User: The target is a conjugal transfer protein from Gammaproteobacteria: MKRKLALIAVTAILSIQPAHAKDACKTVLCMAGMVQGAGVVSGCSGAVGDYFSIIKFKNGKFSPSRTASARGSFLNSCPSHSGWASTINSQYGRMRSFGF
The starting antibody Fv is: VH: QVQLQQSDAELVKPGASVKISCKASGYSLTVFAMHWVKQKPEQGLEWIGYIYAGKDETKYNEKFKGKATLTADKSSSTAYMQLNSLTSEDSAVYFCKMSVEDYWGQGTTLTVSS VL: DIVMTQSQKFMSTSLGNRVSVTCKASQNVDELVAWFQQKPGQSPKTLIYSADVRASGVPDRFTGSGSGTDFTLTINNVQSEDLAEYFCQQYYDDPATFGGGTKLEIK

Backbone model:
Amino acid sequence: MKRKLALIAVTAILSIQPAHAKDACKTVLCMAGMVQGAGVVSGCSGAVGDYFSIIKFKNGKFSPSRTASARGSFLNSCPSHSGWASTINSQYGRMRSFGF
Amino acid sequence: QVQLQQSDAELVKPGASVKISCKASGYSLTVFAMHWVKQKPEQGLEWIGYIYAGKDETKYNEKFKGKATLTADKSSSTAYMQLNSLTSEDSAVYFCKMSVEDYWGQGTTLTVSS
Amino acid sequence: DIVMTQSQKFMSTSLGNRVSVTCKASQNVDELVAWFQQKPGQSPKTLIYSADVRASGVPDRFTGSGSGTDFTLTINNVQSEDLAEYFCQQYYDDPATFGGGTKLEIK
Repeated sequence: MKRKLALIAVTAILSIQPAHAKDACKTVLCMAGMVQGAGVVSGCSGAVGDYFSIIKFKNGKFSPSRTASARGSFLNSCPSHSGWASTINSQYGRMRSFGF
Repeated sequence: QVQLQQSDAELVKPGASVKISCKASGYSLTVFAMHWVKQKPEQGLEWIGYIYAGKDETKYNEKFKGKATLTADKSSSTAYMQLNSLTSEDSAVYFCKMSVEDYWGQGTTLTVSS
Repeated sequence: DIVMTQSQKFMSTSLGNRVSVTCKASQNVDELVAWFQQKPGQSPKTLIYSADVRASGVPDRFTGSGSGTDFTLTINNVQSEDLAEYFCQQYYDDPATFGGGTKLEIK
């Protein structure tokens, strides 16, 4: 598997940076770490930010239910982590990102 | 483990200023906002404002505009609250609190006494 | 500002009982209410947010209910460690505002 270093070097030529696109599976992993009390571990700031940047409103006011629905849809788009998507969203899905 | 460590208690004279710090370890100030809360025994809890260092965004309770100034140093992971023109009404315990996660600083007691 | 009123400043109960702490908002705040517990000499701790969602690590005996203007924190099977002050808080409109608190005494 060390032969894949050349592929890593090709991707490191910065044609596509993972931090520019939302990655549902990375977000599931990073958010599972938060559920487990690890905080925002190294390399997870962007993925955690992607989850919490999903915010929905109803009549100009924050909507916890619409927000949780949208966040759940995002996490469920990761086919390999369906069990964690539900757990993460039960704890964080209804939270206002910058609210108290 | 995430921890919010606040600066030590302060005893100051009326008219002075004080700067209270809140150092975050185990989390990035650029991901979540830092809130500040005032607590007086018989007046309860009051929200002062937040700073979100990720977008250089601050928001204040109107009651505290001109009284409190919120800043942050990303490189040291430290949020600050400066309180100006102190009076006895500013004597309280002040907490920092991270948005989203339930992490609070231990509180900083400010006593303004002539 | 939205006023959050906790009409009961003190409550006294016995171990194992059920108690309900109430909170009234001066206007509709939807379900955007949190409940905090504060033990003497400690920082507050979030028990409930979004009116009825338990925060991580909060025992099942704490439940929240309500929407609109009337909110309740119910503590079932009260334990000795529940000796604390309980605050409600709305975060529907800025500034976020807190109730005046309810001190729970045991015995």
Where do they meet?

Reply: All structures and outcomes here are computed, with no laboratory measurement behind them. Numbering is sequential along each chain; HC and LC mark the antibody's heavy and light chains, and unmarked residues are the target's.

The target's terminal F100 nestles among HC H35, V37, W47, K97 and W104 and LC F36, Q89 and F98. HC V100 lies against F52, Y92, M95 and S97, while LC Y49 and the following loop meet Q91 and R94.

User: Is a design with HC V31I, S99G and V100P likely to gain or lose affinity?

Reply: Likely to lose a great deal. In the parent, HC V31 touches S45 and V48, and HC S99 hydrogen-bonds to the S97 backbone. Glycine and proline could reshape the loop carrying HC V100, but no reliable pose emerges to check this.

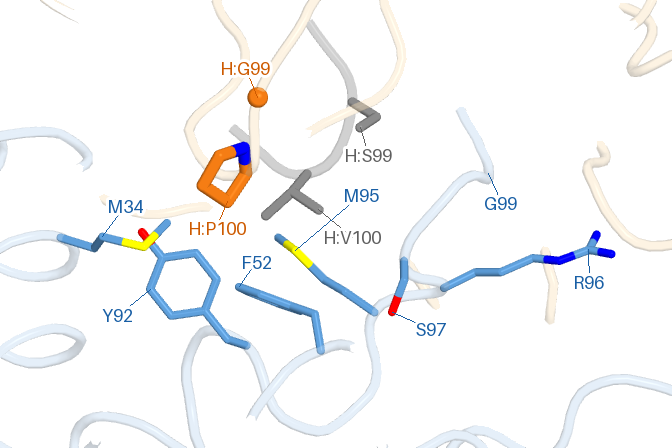
HC V100P and S99G overlaid on the parent's pose near F52, Y92 and S97, with old side chains gray, new ones orange and target residues blue. Dashes in these pictures mark polar contacts in a single prediction; only those that persist from model to model count as bonds in the text.

User: In what direction, if any, would LC Y49F, S56I and D94L move binding?

Reply: Upward, by prediction, and this becomes the parent. LC F49 gives up the tyrosine's hydrogen bond to Q91 and its R94 contact, but rests against Q91 and M95. Where serine only grazed Q91, LC I56 packs against V35 and Q91 and makes a backbone hydrogen bond to Q91. LC 94 makes no lasting contact either way. Added nonpolar packing may explain the gain, though no replacement is isolated.

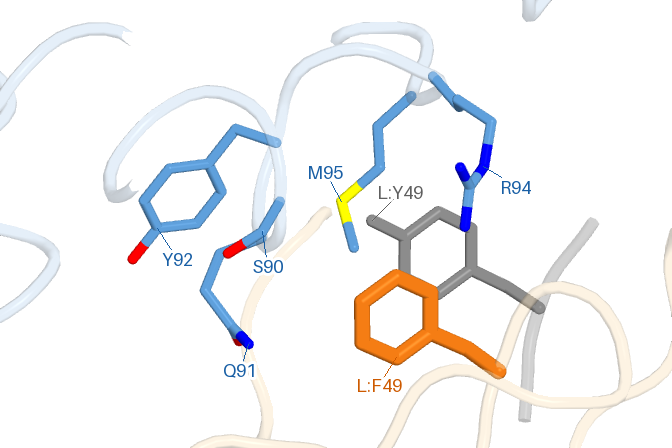
LC Y49F beside Q91, R94 and M95.

User: Do HC E101Q, HC D102N and LC S50D help or hurt?

Reply: They are predicted to hurt. HC E101 touched M34 and hydrogen-bonded to Y92; glutamine merely brushes M34. LC D50 draws closer to R94 and P64, but LC F49 and R54 lose hold of Q91. HC 102 has no stable target contact before or after.

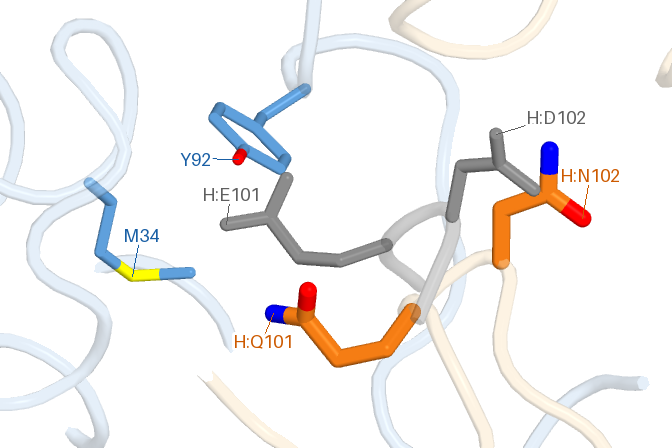
HC E101Q and D102N with M34 and Y92.

User: Do HC T58I, HC E101Q and LC S50D leave binding intact?

Reply: Yes, and modelled binding improves, making this the parent. HC Q101 trades Y92 for a hydrogen bond to the M34 backbone, which its amide can donate and glutamate cannot. LC D50 forms a salt bridge with R94, which serine hardly reached, and HC Y103 bonds to the G37 backbone. The previous design shares two of these replacements, so the difference involves HC 58 or 102, though neither steadily touches the target.

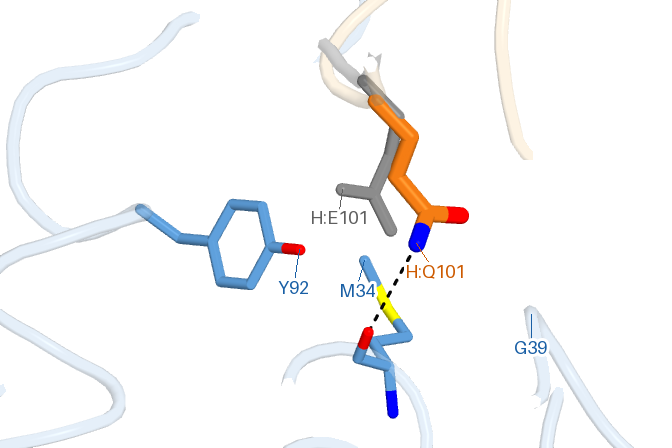
HC E101Q among M34, G39 and Y92.

User: Are HC Y52D and LC L32E likely to raise or lower affinity?

Reply: Likely neither; predicted affinity holds, and the parent stays. HC 52 loses its hydrogen bond to S97 and its packing on F98, but HC K55 picks up a bond to S97, perhaps compensating. LC 32 remains peripheral.

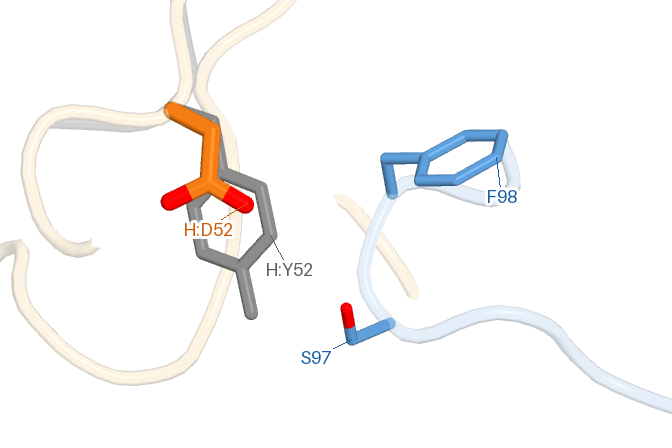
HC Y52D beside S97 and F98.

User: Which way would HC K55F, LC R54T and LC I56S move binding?

Reply: Sharply downward in the prediction. In the parent, HC K55 has no firm contact, LC R54 makes a backbone bond to Q91, and LC I56 covers V35 and Q91. Smaller polar residues might weaken that patch, but the new pose is too uncertain to tell.

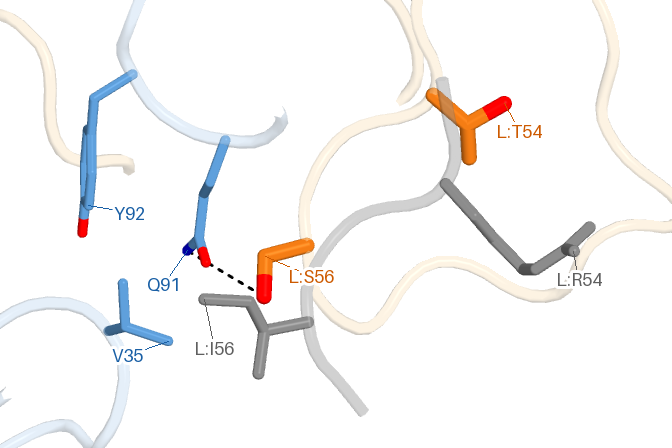
LC I56S and R54T near V35, Q91 and Y92.

User: Do HC Y52F, E57G and Q101F help or hurt?

Reply: They are expected to hurt badly. The phenylalanines lack the groups that hydrogen-bonded to S97 and M34, while HC E57 only skimmed F98. With no dependable pose, the cause stays open.

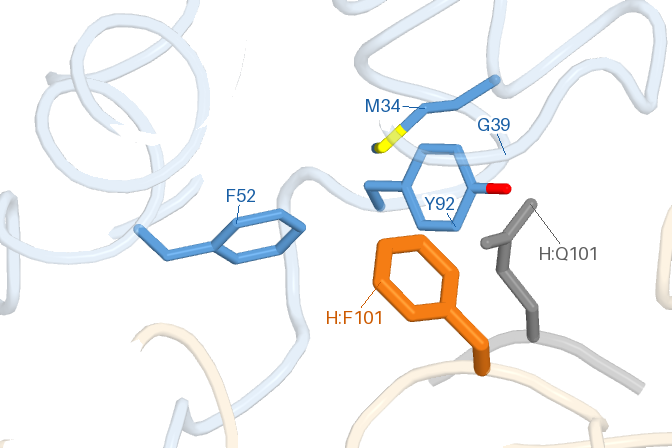
HC Q101F among M34, G39, F52 and Y92.

User: Does binding survive HC V100N and Y103L?

Reply: No, predicted binding is severely impaired. HC N100 keeps F52 and M95 and adds bonds to the R96 and F98 backbones, yet loses Y92 and S97. HC L103 drops the G37 bond, and HC F32 and Y52 also lose S97. New hydrogen bonds apparently cannot offset these losses.

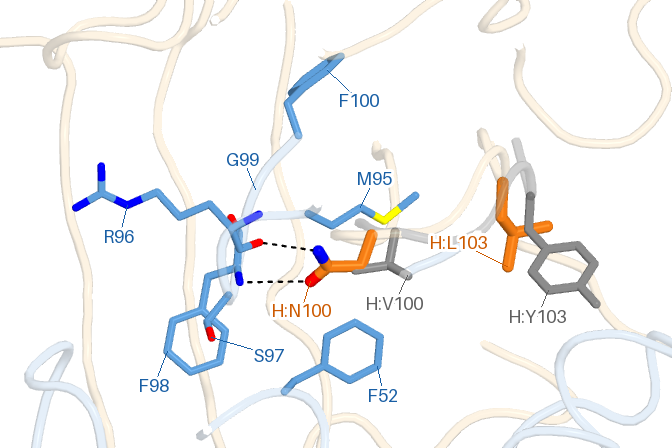
HC V100N and Y103L with F52 and the stretch from M95 to F100.

User: Would HC Y50G, HC Y52N and LC E31K likely gain or lose affinity?

Reply: Likely lose, heavily. Both tyrosine rings lay against F98, and lysine puts a positive charge where LC E31 paired with R94. Either change could matter, but there is no trustworthy pose to consult.

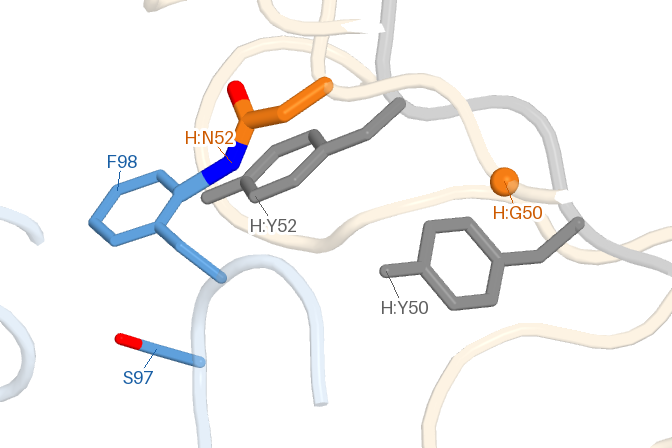
HC Y52N and Y50G beside S97 and F98.

User: Where would HC V100P and LC I56S take binding?

Reply: Far downward, as modelled. Proline retains F52 and M95 but loses Y92, S97 and the backbone bond to G99, consistent with its missing amide hydrogen. LC S56 keeps Q91 but no longer reaches V35. Two patches thin out together.

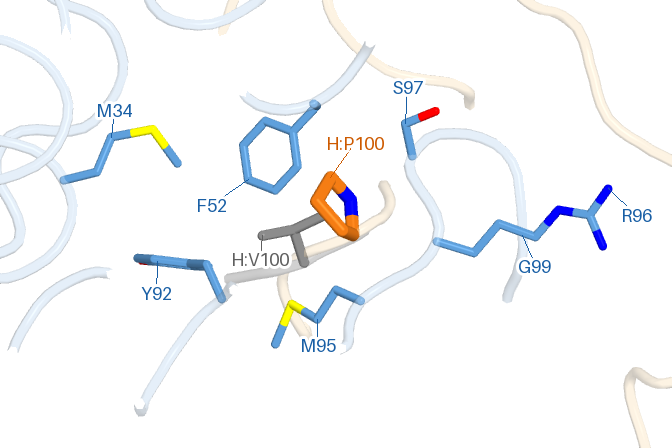
HC V100P among F52, Y92, M95, S97 and G99.

User: Do LC A55T and I56A help or hurt?

Reply: They hurt greatly in the prediction. LC 55 just grazes Q91 either way, while LC A56 scarcely reaches V35 and Q91, and HC V31 loses V48. This suggests isoleucine's bulk matters, although threonine may share responsibility.

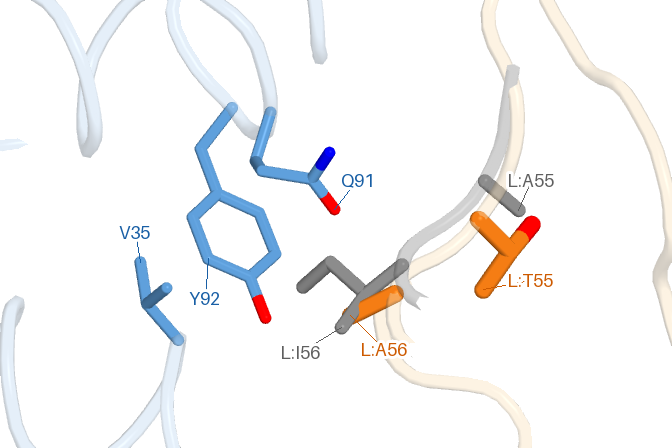
LC I56A and A55T near V35, Q91 and Y92.

User: Do HC L29F and LC A55L preserve binding?

Reply: Yes, and they improve it in the model, so both enter the parent. HC 29 still makes no steady contact, and LC 55 still only brushes Q91. Elsewhere, HC S28 pairs backbones with V40, HC K55 bonds to S97 and HC Q101 to the A38 backbone, while HC V100 loses M95. The effect may be indirect, through loop positioning.

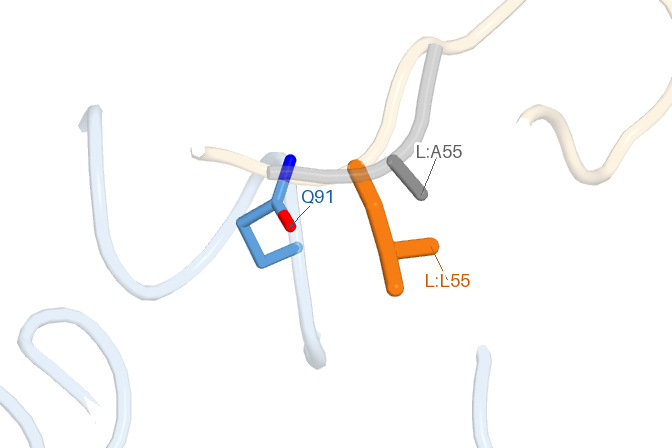
LC A55L beside Q91.

User: Is affinity likely to rise or fall with HC Y103W, LC L55N and LC Q89E?

Reply: Likely to fall steeply. LC E89 exchanges packing on F100 for a salt bridge with R96, HC W103 loses the G37 bond, and LC N55 grazes M95 instead of Q91. The pose shifts, costing contacts with G39 and V40. A charge may be ill suited to the pocket around F100.

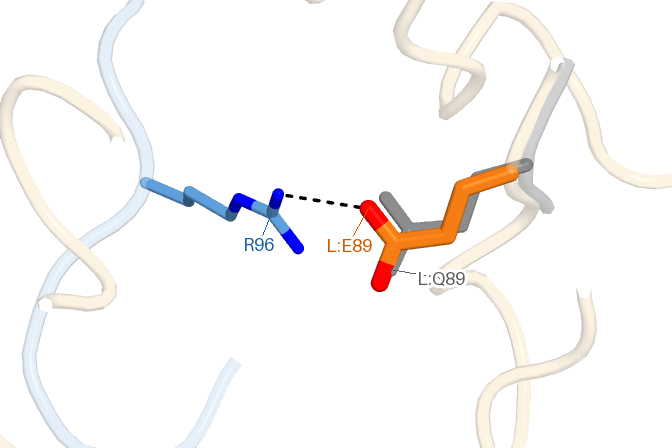
LC Q89E with R96, the parent overlaid on the new pose.

User: In what direction would HC V31S, E57I and Q101L move binding?

Reply: Strongly downward, by prediction. Serine gives up valine's packing on V40, S45 and V48, and HC I57 loses a faint F98 contact. HC L101 touches M34 and F52, but its side chain cannot bond to A38. The antibody shifts, and HC S28 loses its pairing with V40.

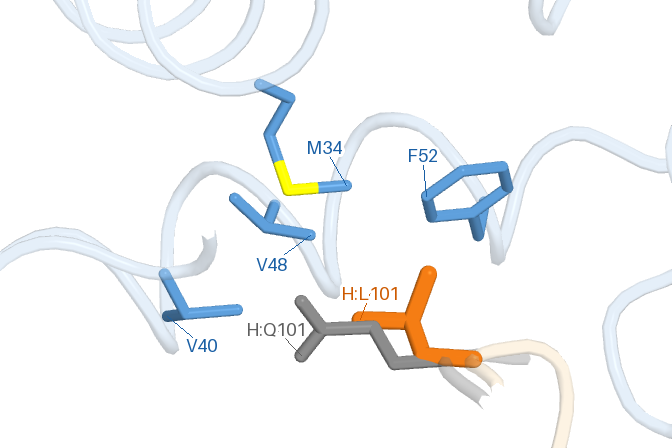
HC Q101L among M34, V40, V48 and F52, the parent overlaid on the new pose.

User: Do HC Q101E and LC I56S help or hurt?

Reply: They are predicted to hurt severely. Glutamate cannot donate the bond to A38, and serine lacks the bulk that covered V35. No convincing pose results, so these explanations are tentative.

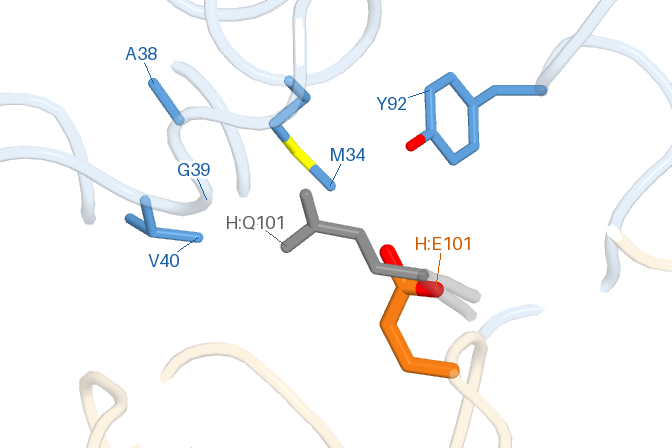
HC Q101E among M34, A38, V40 and Y92.

User: Which design is best overall?

Reply: The one carrying HC L29F, T58I and E101Q with LC Y49F, S50D, A55L, S56I and D94L. It has a confidently modelled interface and far better predicted binding than the start: VH: QVQLQQSDAELVKPGASVKISCKASGYSFTVFAMHWVKQKPEQGLEWIGYIYAGKDEIKYNEKFKGKATLTADKSSSTAYMQLNSLTSEDSAVYFCKMSVQDYWGQGTTLTVSS VL: DIVMTQSQKFMSTSLGNRVSVTCKASQNVDELVAWFQQKPGQSPKTLIFDADVRLIGVPDRFTGSGSGTDFTLTINNVQSEDLAEYFCQQYYDLPATFGGGTKLEIK

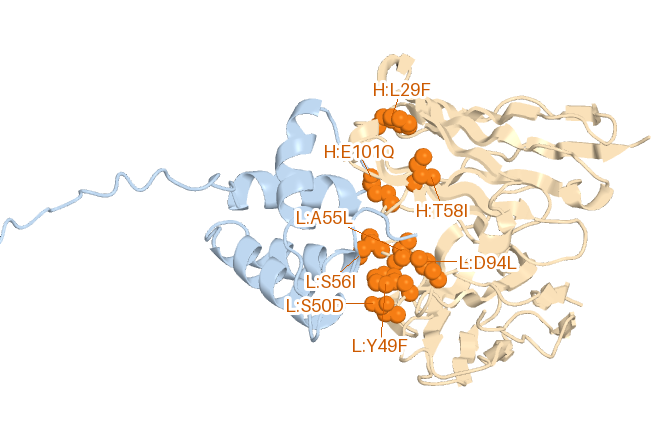
The final complex, with the target pale blue, the antibody pale orange and side chains that differ from the start as orange spheres.

User: What does this target want from a binder?

Reply: The predictions favor an enclosed, largely aromatic pocket for F100 and a ring such as HC Y50 against F98. They favor branched nonpolar residues at HC 100 against F52 and Y92, at HC 31 against V40 and V48, and at LC 56 against V35 and Q91. Polar contacts complete the site: acids at LC 31 and 50 for R94, and HC Q101 and Y103 bonding to the backbone at A38 and G37.

They disfavor shrinking LC I56, putting proline or asparagine at HC 100, replacing HC Y103, and adding charge beside F100 or reversing it near R94. Every replacement comes in combination, so these preferences are inferences, best supported where a pattern recurs, as at LC 56 and HC 100.